# Nanobody substitutions against F-box/WD repeat-containing protein 7

A strand tyrosine, touched by all three binding loops (CDRs) of the starting nanobody, marked this site on F-box/WD repeat-containing protein 7 from Brachionus plicatilis. Every structure and effect described here was computed, and none was measured.

Target sequence, possibly a single domain: MEFKQLRIGSRDLTIKIWNLNNSECINTLKGHTDSVYCLQLIDKNTLASGSRDLTIKIWNLNNSECINTLKGHTDSVYCLQLIEKNTLASGSYDHSIKIWKI

Starting nanobody: QVQLVESGGGLVQPGGSLRLSCAASGSTFIFPEMGWYRQAPGEQRESVASMYVQGIANYADSVKGRFTISRDNAKNTVALQMNSLKPEDTAVYYCHAFYGGRRGEYDYWGQGTQVTVSS

Predicted starting complex, target first:
């Protein structure tokens, strides 16, 4: 992602992608049904997001589409971390850490 | 029972720097968002900067490039490095923390610390 910044607002249901050169919002990722709390870039074209809606969504940044929804947490997902290229860890207020093959 | 305690405010000349710090106590959870708001006399409280657990930061347009927010999640602290300060930055700065779990959404506020930028 050249010249891009990923932003989420307080209690915002969307993820905005910004062009840093002209401060223009390039894309808005919609699909979460509650606040987005965390983001993790998986690669240059793929983003993971964690939400108060209890899900993790995987996004194709080229077309702004949600390509997968990871379910299993029973409370808000507040952090994500890429452990290795195809492995994502998620932390939740359900007091668990889950490991996902992606 | 969550308490936010700010420090680091004071008087500084235009162009100077200050570093604000805020520590959260009485919490057993990590806040999804922590940040700083400010309120000048007669004005509404406005967001200055915020940071999510993983370091995604948002800034008000008026402070971009001059202020830097940071967090230490292990210590449950948030800081604001304020450089190139202007008289317009004069305000009471409030630490803010947000928690949103299944039981509800809660906003927590510190008591505020005065920042005065004056020649």
């Amino acid at each position: 992602m050249e010249f891009k910044q990923l932003r989420i607002g307080s209690r915002d249901l969307t993820i905005k992608i910004w062009n840093l050169n002209n401060s223009e919002c390039i894309n808005t990722l919609k699909g979460h049904t509650d606040s987005v709390y965390c983001l993790q870039l998986i690669d240059k074209n793929t983003l993971a997001s964690g939400s108060r809606d209890l899900t993790i969504k995987i996004w194709n940044l080229n077309n702004s589409e949600c390509i997968n929804t990871l379910k299993g947490h029973t409370d808000s997902v507040y952090c994500l971390q890429l452990i290795e290229k195809n492995t994502l860890a998620s932390g939740s207020y359900d007091h668990s850490i889950k490991i996902w093959k992606i | 029972q969550v308490q936010l305690v700010e420090s680091g405010g004071g008087l500084v000349q235009p162009g100077g720097s200050l570093r604000l710090s805020c520590a959260a106590s009485g919490s057993t959870f990590i806040f999804p968002e922590m940040g700083w708001y400010r309120q000048a006399p007669g004005e509404q409280r406005e967001s200055v900067a915020s940071m999510y657990v993983q370091g995604i930061a948002n800034y008000a347009d008026s402070v971009k490039g001059r202020f830097t927010i940071s967090r230490d999640n292990a210590k449950n602290t948030v800081a604001l490095q304020m450089n190139s300060l202007k008289p317009e930055d004069t305000a009471v700065y409030y630490c803010h923390a947000f928690y949103g779990g299944r039981r509800g959404e809660y906003d927590y506020w510190g008591q505020g610390t005065q920042v005065t930028v004056s020649s």

That tyrosine was target Tyr37. Each candidate was made from the working design, meaning the best so far, and compared with it. Substitutions were carried forward only where stated.

## G104R and E105D

This CDR3 pair was predicted to weaken binding greatly. Binder Gly104 had grazed target Arg52, with which binder Glu105 formed a salt bridge. The candidate had no reliable pose, but a shorter acid and an added positive charge may both have suited that arginine poorly.

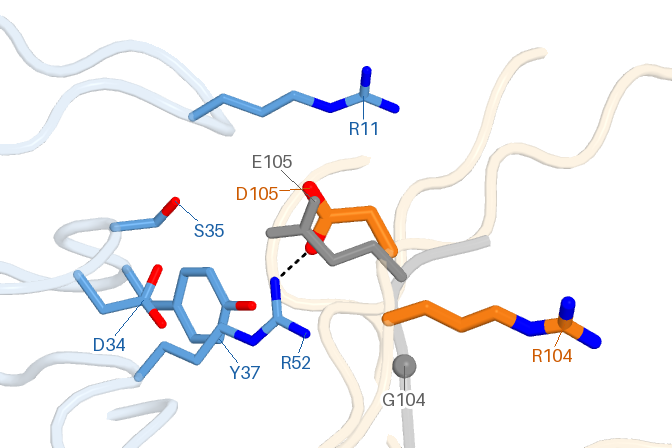
G104R and E105D near target Arg11, Asp34 and Arg52, with old side chains gray, new ones orange and target residues blue. In every panel, a dashed line is a polar contact in that particular model; the text goes by what most predictions agree on, which may be fewer bonds.

## F31L and Y99F

Predicted binding was reduced. Target Tyr93 had met binder Phe31 in CDR1 lightly and binder Tyr99 in CDR3 more fully. The candidate could not be placed with confidence, and those contacts did not explain the loss.

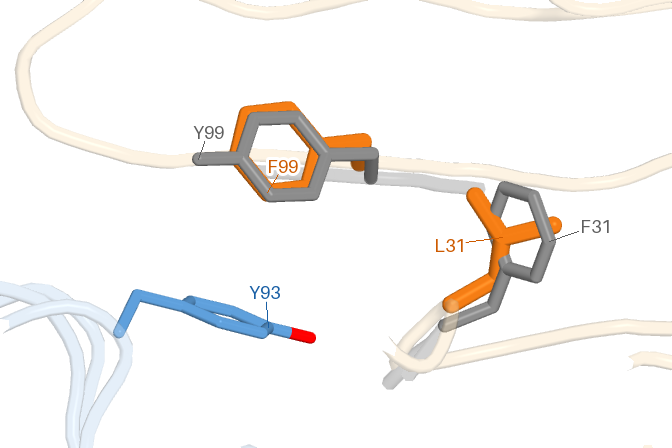
F31L and Y99F beside target Tyr93.

## I56E and G101A

These substitutions were predicted to be harmful. Ile56 in CDR2 had rested against target Leu39, and the backbone of Gly101 in CDR3 had hydrogen-bonded to target Arg52. The new contacts were uncertain; a charge beside leucine or a less flexible loop could have been responsible.

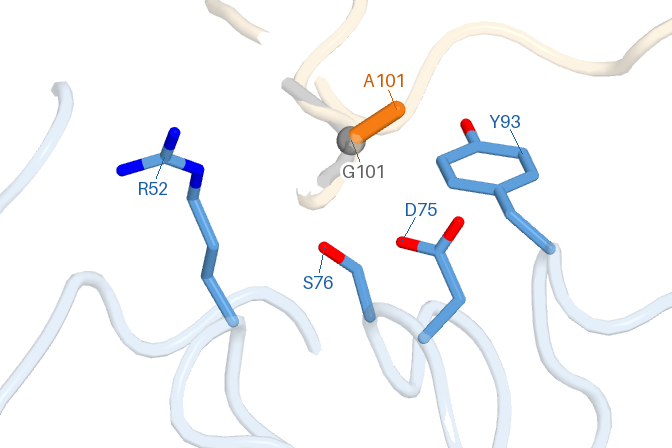
G101A with target Arg52, Asp75, Ser76 and Tyr93.

## Q54L and R102S

The pair was predicted to be deleterious. Gln54 in CDR2 had hydrogen-bonded to the backbone of target Leu39 and Leu80, which a leucine side chain cannot do. Arg102 in CDR3 had lain against target Asp75, and serine may have been too small to replace it. No dependable pose emerged.

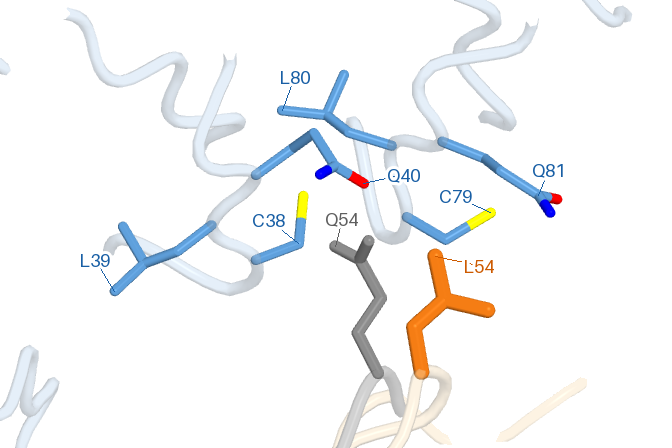
Q54L among target Leu39, Cys79 and Leu80.

## A57L and D107Y

Together these were predicted to weaken binding. Ala57 in CDR2 had only brushed target Gln5, whereas Asp107 in CDR3 formed a salt bridge with target Arg11. Losing that charge pair was a plausible cause, though the new arrangement was unresolved.

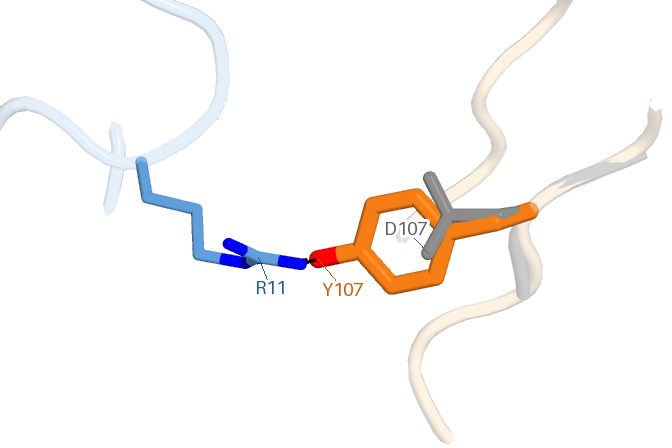
D107Y beside target Arg11.

## Y99K and G100R

Predicted binding was sharply reduced. Binder Tyr99 had leaned on target Tyr93, and the backbone of binder Gly100 had hydrogen-bonded to target Tyr37 and Ser76. Two long, positive side chains may have disrupted this close approach of CDR3, and the candidate lacked a credible placement.

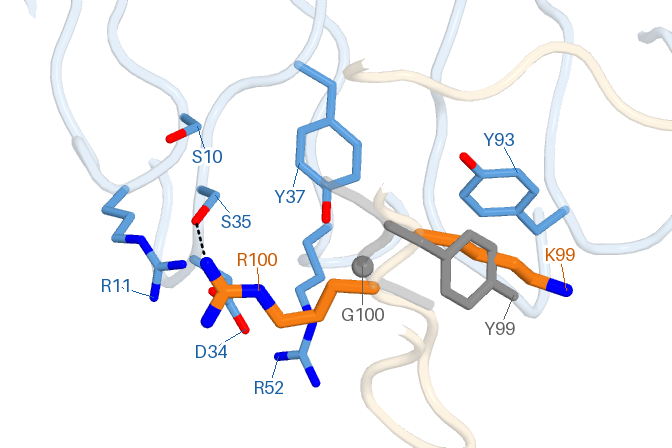
Y99K and G100R with target Tyr37, Arg52 and Tyr93.

## F29A and I30T

This CDR1 pair was predicted to be neutral and was not kept. Binder Ala29 lost the faint contact that phenylalanine had made with target Tyr93. Binder Thr30, branched like isoleucine, preserved both the packing against target Tyr78 and the backbone hydrogen bond to target Tyr93, which probably explained the tolerance. Elsewhere, the salt bridge from binder Glu105 to target Arg52 disappeared.

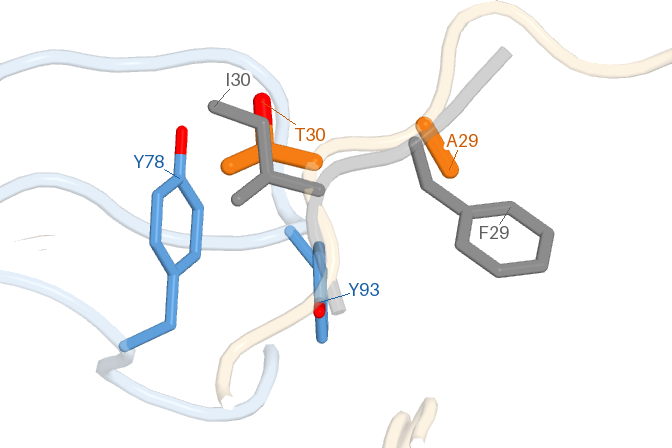
F29A and I30T beside target Tyr78 and Tyr93.

## V53T and G100S

The combination was predicted to be very harmful. Val53 in CDR2 had nestled against target Tyr78 and Cys79, where threonine would add polarity. Serine in place of binder Gly100 may have hindered the backbone bonds to target Tyr37 and Ser76. No trustworthy pose was available to support either idea.

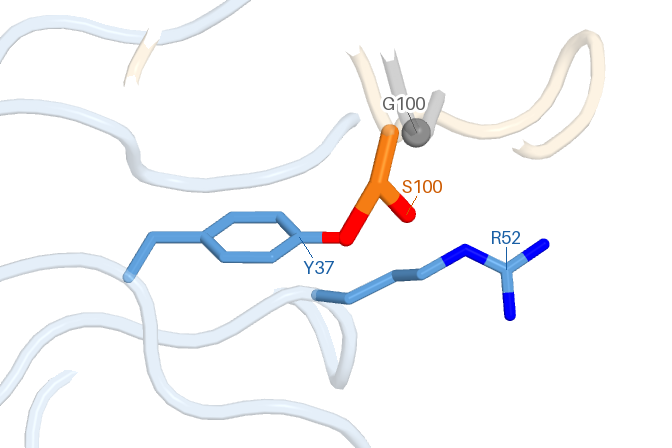
G100S with target Tyr37 and Arg52.

## G101R and E105H

These CDR3 substitutions were predicted to be deleterious. Both original residues had engaged target Arg52, the glycine through its backbone and the glutamate through its charge. Adding arginine while removing an acid could have caused repulsion, although the resulting contacts were unclear.

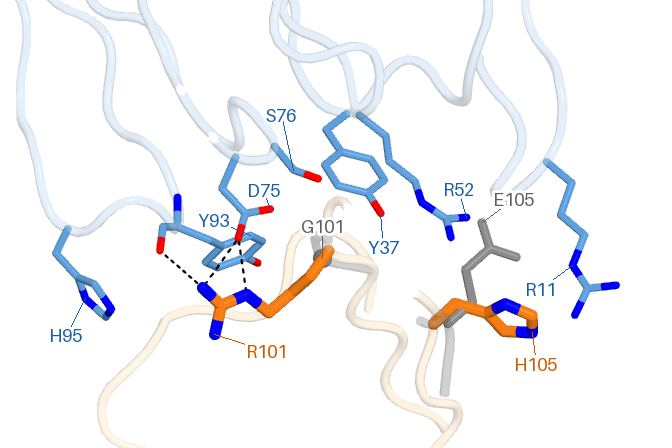
G101R and E105H near target Arg11, Arg52 and Asp75.

## N58I and Y99L

Predicted binding was reduced, and the pose became uncertain. Asn58 in CDR2 had hydrogen-bonded to the backbone of target Ile8, a role unavailable to an isoleucine side chain. Leucine at binder position 99 may also have matched target Tyr93 less well than a ring did.

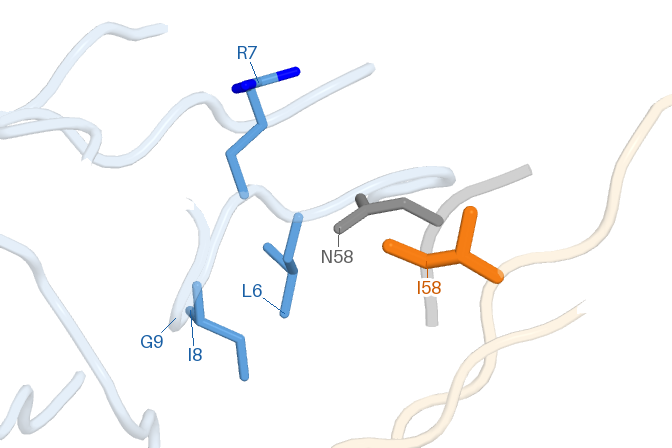
N58I beside target Arg7, Ile8 and Gly9.

## Y52R and R102Y

This exchange was predicted to weaken binding severely. Tyr52 in CDR2 had sat against target Ile8 and Tyr37 and hydrogen-bonded to the backbone of target Gly9 and Ser10. Arginine probably fitted that partly nonpolar patch badly, while replacing binder Arg102 removed a positive charge near target Asp75. The candidate could not be positioned reliably.

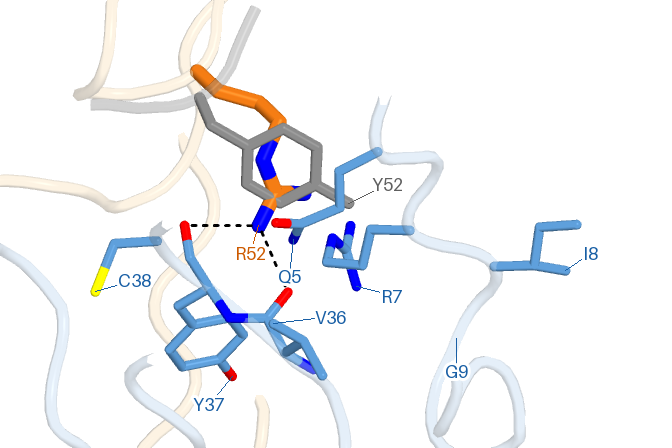
Y52R among target Arg7, Ile8, Gly9 and Tyr37.

## Y59F and R102L

The two were predicted to be harmful together. Tyr59 in CDR2 had scarcely reached target Arg7, while binder Arg102 had both packing and a backbone hydrogen bond with target Asp75. Leucine may have been a poor neighbour for that acid, but the new geometry was in doubt.

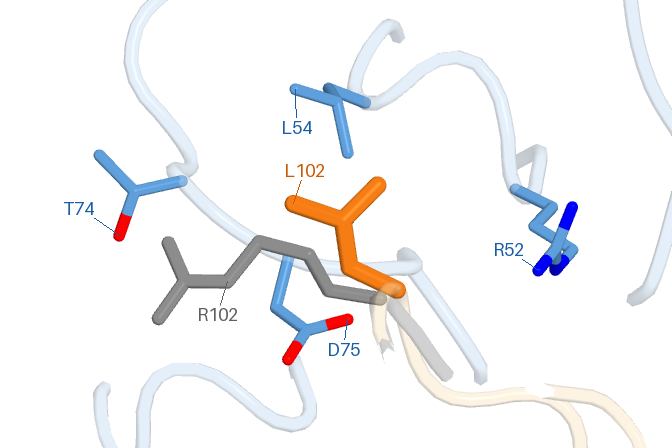
R102L with target Arg52, Leu54, Thr74 and Asp75.

## V53L and I56V

These CDR2 substitutions reduced predicted binding. Binder Val53 had contacted target Tyr78 and Cys79, and binder Ile56 had contacted target Leu39. No firm pose remained even though both positions stayed hydrophobic, suggesting that size and shape mattered at one or both.

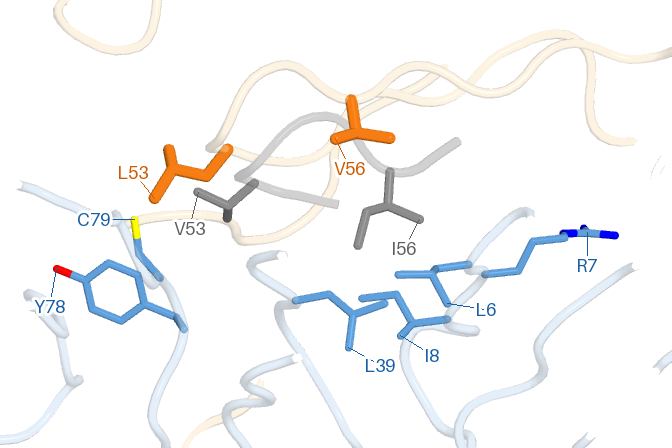
V53L and I56V near target Ile8, Leu39, Tyr78 and Cys79.

## G100V and G101L

Replacing both glycines was predicted to be strongly deleterious. Their backbones had tied CDR3 to target Tyr37, Ser76 and Arg52. Bulky side chains may have crowded the target or ruled out the required loop shape, and no convincing pose was found.

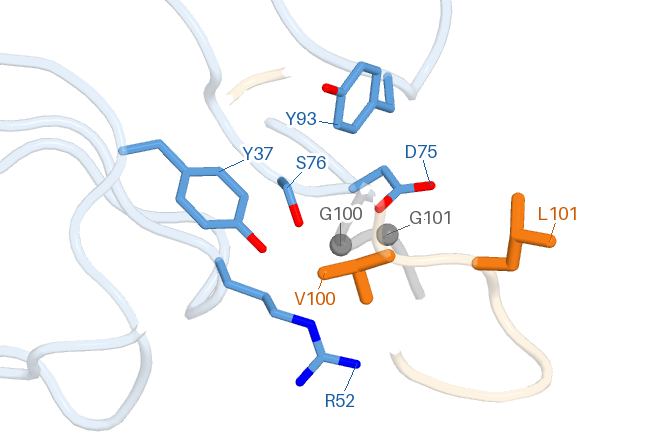
G100V and G101L laid onto the working design's pose, with target Tyr37, Arg52 and Ser76.

## F98L and Y99F

Predicted binding was greatly improved, and this candidate became the working design. Phe98 in CDR3 had pressed against target Arg11 and Tyr37, whereas leucine only skimmed those residues and target Ser10. Binder Phe99 kept the contact with target Tyr93. Nearby, binder Glu105 gained a hydrogen bond to target Tyr37 and lost its salt bridge with target Arg52.

The smaller leucine may have made room for the glutamate to settle differently. Y99F had earlier accompanied a loss when paired with F31L, but neither substitution here was tried alone, so the gain belonged to the pair.

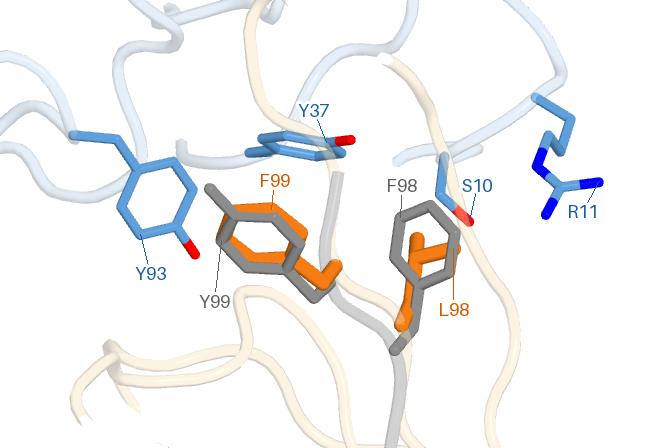
F98L and Y99F with target Ser10, Arg11, Tyr37 and Tyr93.

## I56V and L98Y

Against the new working design, this pair was predicted to be very harmful. Valine shortened binder Ile56, which had met target Leu39. Tyrosine put a ring back where binder Leu98 had lightly touched target Ser10, Arg11 and Tyr37. Crowding there was plausible, but the pose was too uncertain to show it.

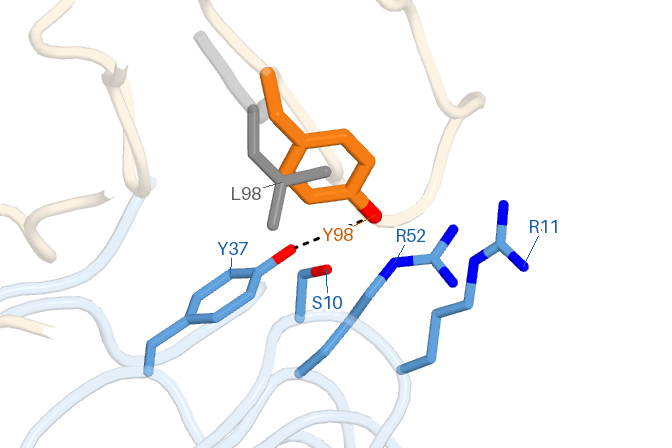
L98Y near target Ser10, Arg11, Tyr37 and Arg52.

## E105Y and D107L

Removing these CDR3 acids was predicted to weaken binding greatly. In the working design both formed salt bridges with target Arg11, and binder Glu105 also hydrogen-bonded to target Ser35 and Tyr37. Uncharged replacements probably dismantled this network, though their own contacts could not be established.

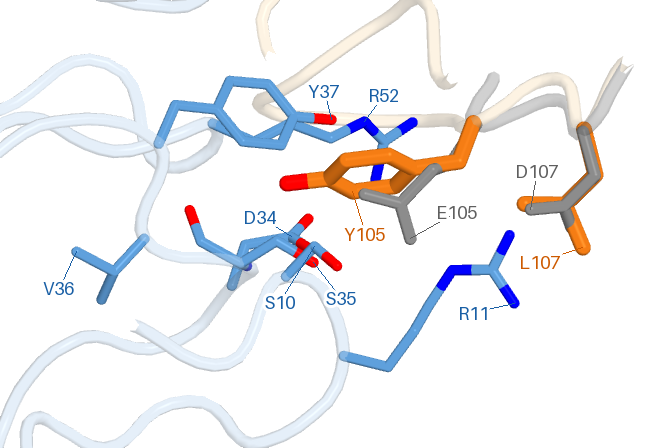
E105Y and D107L laid onto the working design's pose, with target Arg11, Ser35, Tyr37 and Arg52.

## F99R and G101P

Predicted binding was much reduced, with no reliable placement. Arginine removed the binder ring that had met target Tyr93. Proline, which restricts the backbone and lacks an amide hydrogen, may have distorted the loop where binder Gly101 had bonded to target Arg52.

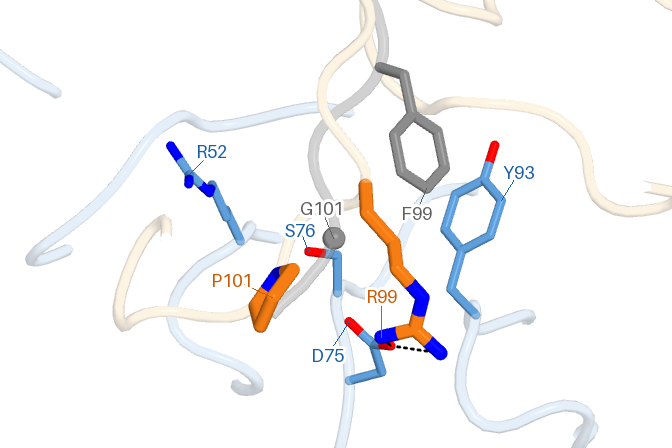
F99R and G101P near target Arg52, Asp75, Ser76 and Tyr93.

## P32V and Y52F

These substitutions were predicted to be highly beneficial and were carried forward. Val32 in CDR1 kept proline's packing against target Tyr37 and Tyr93 and added a backbone hydrogen bond to the latter, plausibly through the newly available amide hydrogen. Binder Phe52 gave up tyrosine's hydrogen bond to the backbone of target Ile8 but lay against target Ile8, Gly9 and Tyr37.

Binder Glu33, Val53 and Ile56 gained packing against target Ser10, Tyr78 and Ile8 respectively, while binder Gln54 lost its bond to the backbone of target Leu39. A closer overall fit may have outweighed the lost bonds, although the contributions of the two substitutions could not be separated.

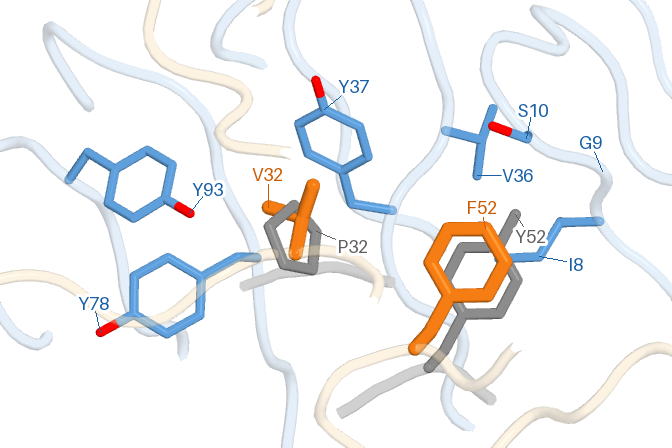
P32V and Y52F among target Ile8, Gly9, Tyr37 and Tyr93.

## The final design

The best design carried P32V, Y52F, F98L and Y99F. Its predicted binding was far stronger than that of the starting nanobody, and its interface was modelled with confidence.

Final sequence: QVQLVESGGGLVQPGGSLRLSCAASGSTFIFVEMGWYRQAPGEQRESVASMFVQGIANYADSVKGRFTISRDNAKNTVALQMNSLKPEDTAVYYCHALFGGRRGEYDYWGQGTQVTVSS

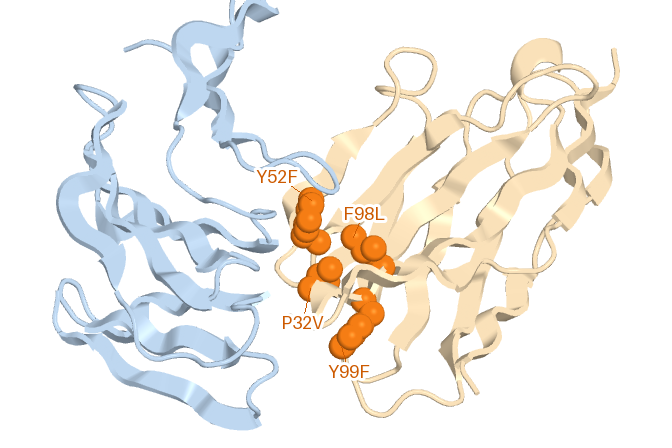
The whole final complex, with the target pale blue, the binder pale orange and side chains that differ from the start as orange spheres.

## What the predictions favored

The predictions favored closely fitted hydrophobic side chains against the target's tyrosines: binder Val32 and Phe52 at target Tyr37, binder Ile30 and Val53 at target Tyr78, and an aromatic ring at binder position 99 against target Tyr93. Binder Ile56 covered target Ile8 and Leu39, while the amides of binder Gln54 and Asn58 bonded to the target backbone.

In CDR3, they favored leucine at 98 alongside phenylalanine at 99, glycines at 100 and 101, arginine at 102 beside target Asp75, and acids at 105 and 107 facing target Arg11.

Because substitutions came in pairs, conclusions about single positions remained inferences. The changes to avoid on this evidence were side chains on the two glycines, loss of the CDR3 acids or of binder Arg102, charges at the hydrophobic contacts, and nonpolar replacements for the two CDR2 amides.